Nanobody substitutions against a bacterial PemK/MazF toxin

The target was a bacterial type II toxin-antitoxin system PemK/MazF family toxin: MSIYKQRDIVLVPFPFSDLSGRKVRPVLILSNDSYNQRSADVIVCGLTTNLKPTPYSIIIDVTDVEQVGTLRHRSKIKVDAIASLEQSILIKRIARLKASVFEQVLAMLYRLIEPSSN

The starting nanobody, numbered sequentially along its chain, was: QVQLQESGGGLVQAGGSLRLSCAASGGTSDIDFMGWFRQAPGKEREFVAASNLNNGRTYYADSVRGRFTISRDNAKNTVYLEMNSLKPEDTAVYYCAAATVTYTPGGYYTLRIFWGQGTQVTVSS

All structures and binding effects here are computed predictions, not experimental findings.

The first round combined Y59F in CDR2 with Y108H and Y109N in CDR3. The binder's Tyr59 had rested against target Phe14, Phe16 and Ser88, and Tyr108 against Lys23. Tyr109 had covered Leu11, Val24 and Ile94, with backbone hydrogen bonds to Val24 and Thr70. The complex was predicted to form less readily. The binder shifted, making new contacts with Phe16, while Phe59 kept only Ser88, His108 had no stable partner and Asn109 kept only Val24. A small polar amide probably covered the hydrophobic patch poorly.

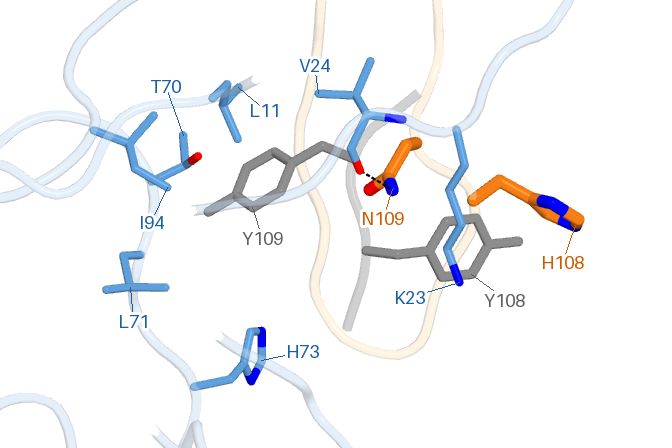
Y109N and Y108H near target Leu11, Lys23, Val24 and Ile94, with old side chains gray, new ones orange and target residues blue. Dashes in these pictures mark polar contacts in a single prediction; the text follows the consensus of the predictions, so the two can differ.

Next came V101W, Y103H and G107Q in CDR3. Val101 had sat against target Leu11 and Ile91, Tyr103 against Arg72 and His73, and Gly107 had grazed Thr49 and His73. Relative to the starting design, predicted affinity fell sharply. No reliable binding mode emerged, though tryptophan may have been too bulky for valine's place.

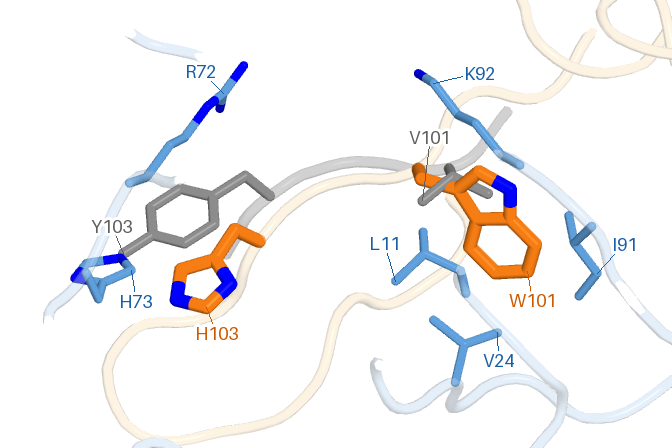
V101W and Y103H near target Leu11, Ile91, Arg72 and His73.

Round three tried R57L, Y59R, G106D and G107A. Arg57 and Tyr59 had both met target Ser88, Tyr59 also reaching Phe14 and Phe16, and both glycines had brushed Thr49. Modelled binding was roughly preserved, and the starting design stayed. Arg59 formed a salt bridge with Glu86 and Leu57 added Gln87, but other residues lost contacts with Phe14, Phe16 and Leu19. Gains and losses may have cancelled.

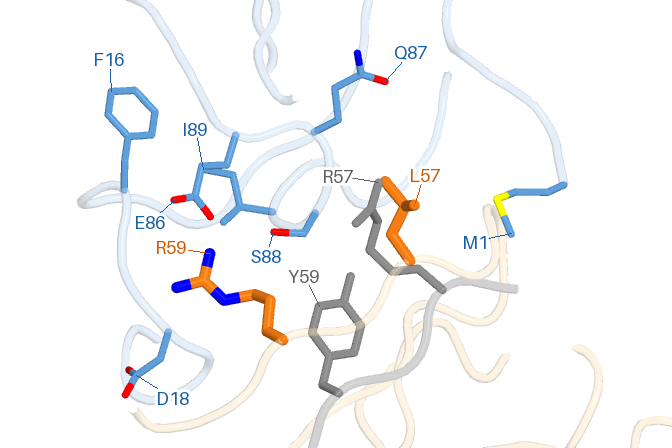
Y59R and R57L near target Glu86, Gln87 and Ser88.

Round four introduced F33Y in CDR1, with Y103Q and G106P. Phe33 had lain on target Phe14 and Pro15, Tyr103 on Arg72 and His73, and Gly106 just reached Thr49. This variant came out ahead in the predictions, and all three substitutions were kept. Tyr33 now met Ile91, Gln103 hydrogen-bonded to the Thr70 backbone, and Pro106, which may have stiffened the loop, grazed His73. Binder Phe47 and Tyr59 let go of Phe16, suggesting that this contact was dispensable.

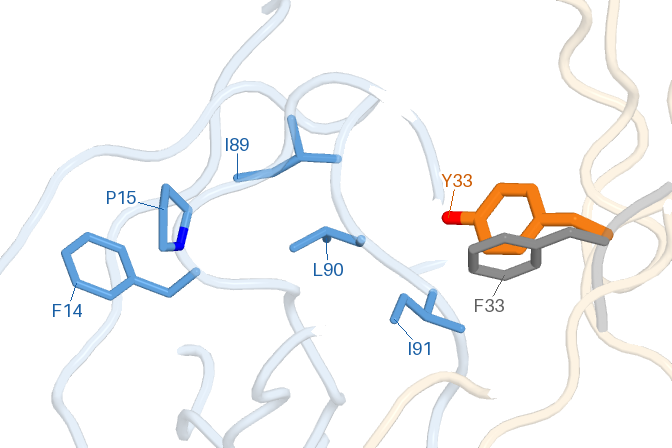
F33Y near target Phe14, Pro15 and Ile91.

Round five applied Y33R, P106D, G107H and Y109L. Tyr33 had contacted target Ile91, and Pro106 and Gly107 had skimmed His73. Tyr109 had spanned Leu11, Val24, Pro26 and Ile94 and hydrogen-bonded to His73. The variant was expected to bind far worse than the best design so far. It could not be placed reliably, perhaps because two aromatic rings had been removed from hydrophobic partners.

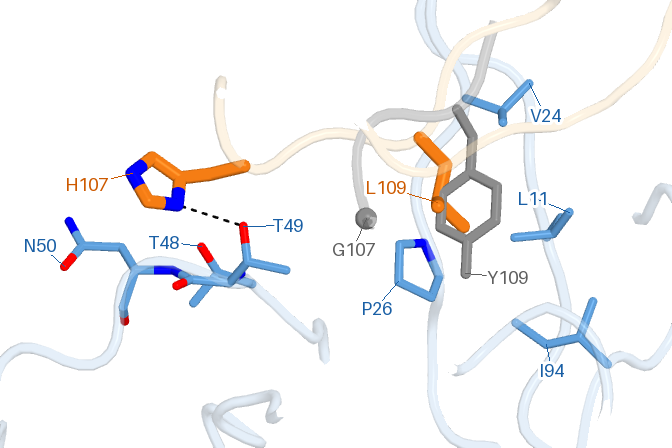
Y109L and G107H near target Leu11, Val24, Pro26 and Thr49.

Round six brought R57F, T100V and T110S. Arg57 had leaned on target Ser88, Thr100 had no lasting contact, and Thr110 had lightly touched Arg22 and Val24. The complex was predicted to form more readily, and all three were carried forward. Phe57 lay against Gln87 and Ser88, and binder Asn55 gained a hydrogen bond to the Leu90 backbone. With the other two positions making no new contacts, better seating of CDR2 was a plausible explanation.

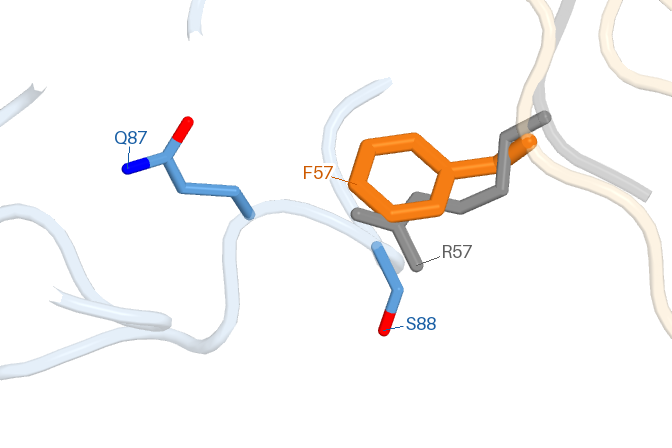
R57F beside target Gln87 and Ser88.

Round seven combined Y59H, A99L, R112F and I113P. Tyr59 had hydrogen-bonded to the backbone of target Ser88, Ile113 had grazed Arg22, and Ala99 and Arg112 had no steady partners. Computed affinity rose, making this the best design so far. His59 kept the hydrogen bond, Pro113 settled against Arg22 and Pro106 reached Arg72, although Phe57 lost Gln87. Leu99 and Phe112 stayed off the target, so any contribution from them was presumably through the shape of CDR3.

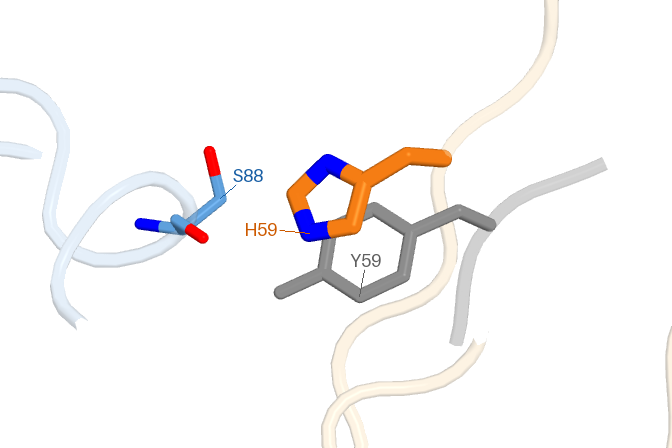
Y59H beside target Ser88.

Round eight tried F57N, V101T and P113R. Phe57 had rested on target Ser88, Val101 on Leu11, Ile91 and Lys92, and Pro113 on Arg22. Predicted binding was greatly diminished, with no dependable placement of the binder. Threonine may have put a hydroxyl into a greasy site, and Arg113 may have been repelled by Arg22.

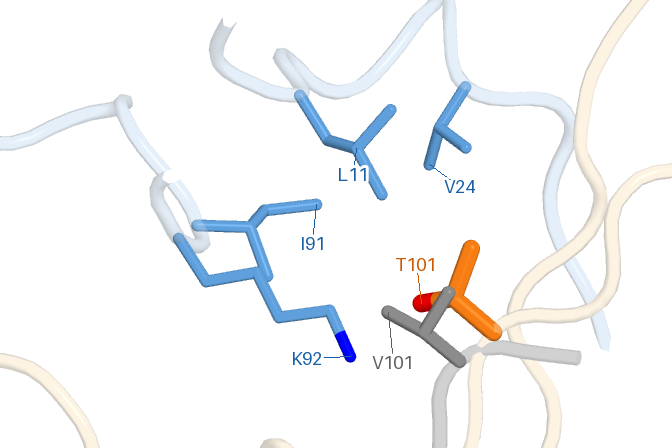
V101T near target Leu11, Ile91 and Lys92.

Round nine made Y33F, H59Y and P113M, at positions that had touched target Ile91, Ser88 and Arg22, respectively. In the modelling it finished far behind the best design so far. The binder shifted: Phe33 and Tyr59 regained Phe14, and Phe33, Met113 and nearby framework residues gathered on Phe16. Meanwhile Val101 lost Leu11 and Lys92, and Pro106 lost Arg72. As in round one, contact with Phe16 seemed to come at the expense of CDR3's hold.

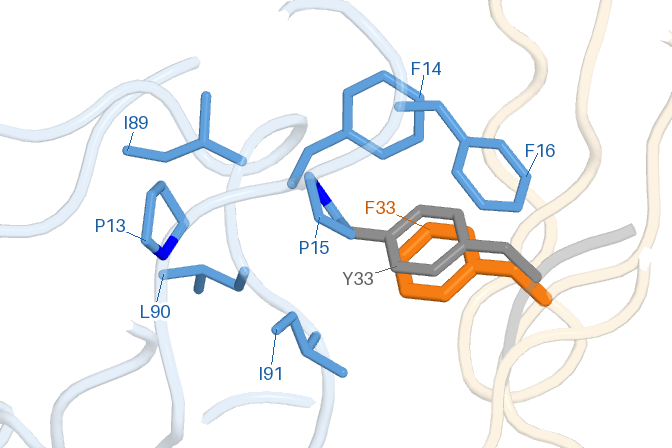
Y33F near target Phe14, Pro15, Phe16 and Ile91.

Round ten combined F57M, G107L, Y109H and S110G. Phe57 had met target Ser88, Gly107 and Ser110 had made only glancing contacts, and Tyr109 had engaged Leu11, Val24, Pro26, His73 and Ile94. Much poorer binding was expected. Met57 still met Ser88 and Leu107 found no stable partner, while His109 retained only Val24 and its backbone hydrogen bond. The smaller, more polar ring probably left the patch underfilled.

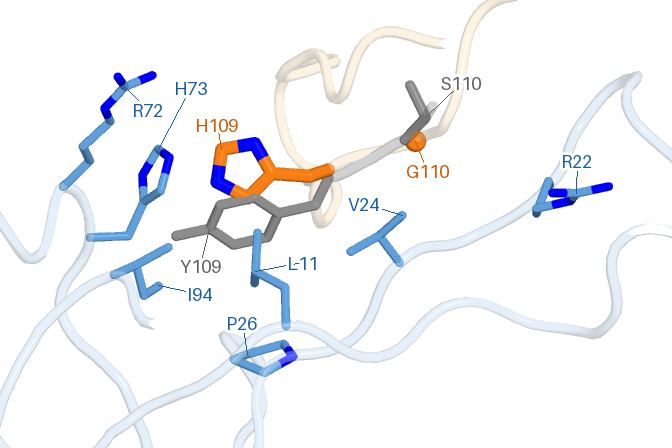
Y109H and S110G near target Leu11, Arg22, Val24 and Ile94.

Round eleven introduced F57L, G107S, Y109F and L111Y. The first three positions had the partners just described, and Leu111 had lain against target Val24 and Ile91, its backbone bonded to that of Arg22. The complex was predicted to form far less readily. No trustworthy structure resulted, but crowding by Tyr111 and loss of the Tyr109 hydroxyl were both possible causes.

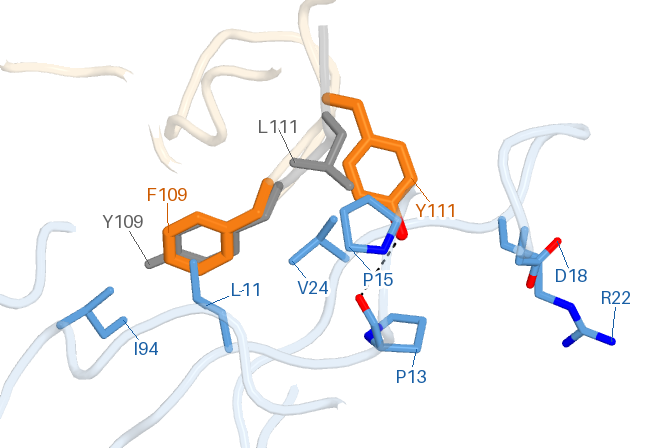
Y109F and L111Y near target Leu11, Arg22, Val24 and Ile94.

Round twelve applied Y33F, F57L, V101W and P106H. Tyr33 and Val101 had shared target Ile91, while Phe57 had touched Ser88 and Pro106 had touched Arg72. Against the best design so far, computed affinity dropped steeply. As with the earlier changes to Val101, the binder found no convincing position, hinting that this site was particular about both size and polarity.

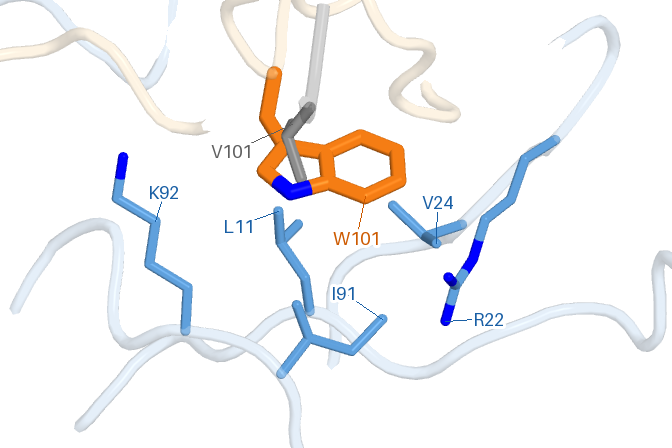
V101W near target Leu11, Ile91 and Lys92.

Round thirteen made F57Y, Y109S and S110A. Phe57 had sat on target Ser88, Tyr109 on the patch around Val24, and Ser110 had brushed Arg22 and Val24. Modelled binding was much reduced. Tyr57 added Gln87, but Ser109 scarcely reached Val24, and the backbone hydrogen bonds from both position 109 and Leu111 disappeared. The tyrosine ring may therefore have been holding this whole stretch against the target.

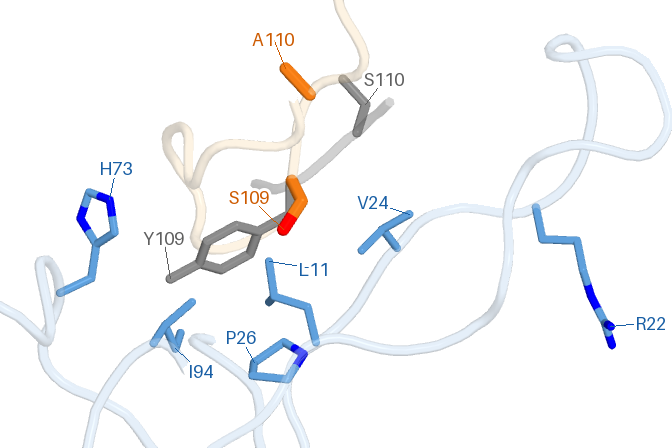
Y109S and S110A near target Leu11, Arg22, Val24 and Pro26.

Round fourteen tried P106L, Y108P, Y109F and P113G. The prolines had contacted target Arg72 and Arg22, Tyr108 had hydrogen-bonded to Thr49, and Tyr109 to His73. The variant was predicted to fall behind the best design so far. Phe109 held Leu11, Val24 and Pro26 but lost His73 and Ile94, and the contacts of the other three positions faded or vanished. Keeping a large ring at 109 may have limited the damage.

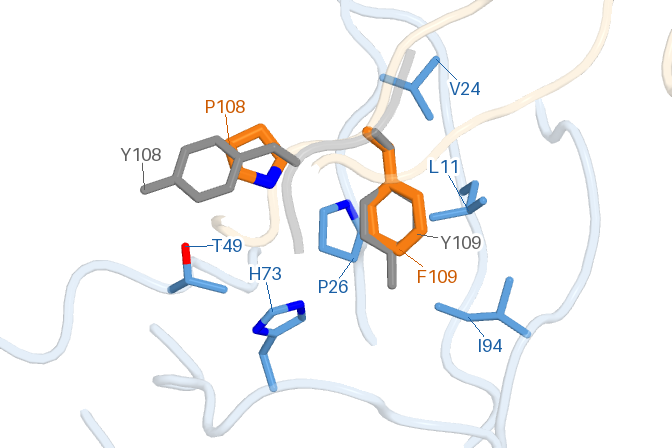
Y109F and Y108P near target Val24, Pro26, Thr49 and His73.

Round fifteen combined F57Y, H59Y, Q103Y and L111Q. Phe57 and His59 had met target Ser88, Gln103 had skimmed Arg72 and His73, and Leu111 had engaged Arg22, Val24 and Ile91. The variant was expected to bind far worse. The binder shifted, with Tyr59 back on Phe14, Tyr103 lacking a steady partner and Val101 off Leu11. Gln111 lost all of leucine's contacts, probably because a polar amide suited that hydrophobic surface poorly.

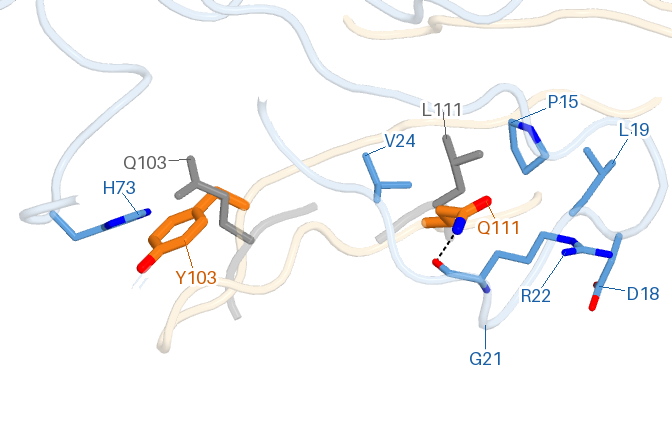
L111Q and Q103Y near target Arg22, Val24 and His73.

The best design overall came from round seven and carried F33Y, R57F, Y59H, A99L, T100V, Y103Q, G106P, T110S, R112F and I113P. Its modelled interface was confident, and it was predicted to bind far better than the starting nanobody.

Its sequence was: QVQLQESGGGLVQAGGSLRLSCAASGGTSDIDYMGWFRQAPGKEREFVAASNLNNGFTHYADSVRGRFTISRDNAKNTVYLEMNSLKPEDTAVYYCAALVVTQTPPGYYSLFPFWGQGTQVTVSS

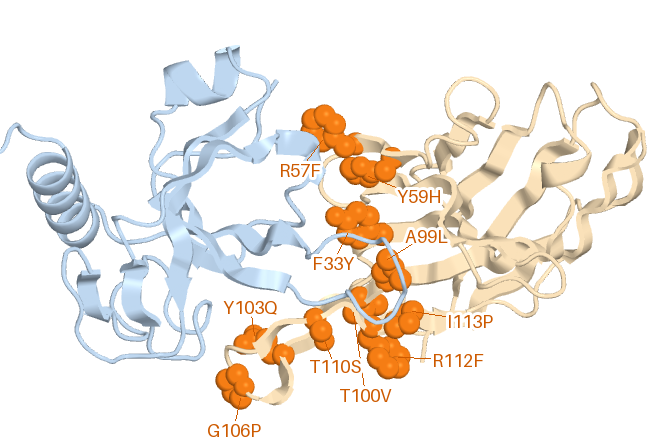
The final complex, with the target pale blue, the binder pale orange and side chains differing from the start as orange spheres.

Since substitutions always came in groups, preferences at single positions remained inferences. The predictions favored a CDR3 anchored on the target's hydrophobic surface of Leu11, Val24, Pro26, Ile91 and Ile94. That meant a small nonpolar side chain at binder position 101, leucine at 111, and tyrosine at 109, large enough to cover the patch and able to hydrogen-bond to His73. Prolines at 106 and 113 met target Arg72 and Arg22, and Tyr108 bonded to Thr49.

In the other loops, the predictions favored Tyr33 on target Ile91, with Phe57 and His59 at Ser88. The binder's Asp32 salt bridge to Lys92, and the hydrogen bonds from Asn52, Asn54 and Asn55 to the Leu90 and Ile91 backbone, were present but never varied. Designs fared poorly in the modelling when they shrank residue 109 or dropped its hydroxyl, put bulky or polar residues at 101 or 111, or traded CDR3 contacts for a hold on target Phe14 and Phe16.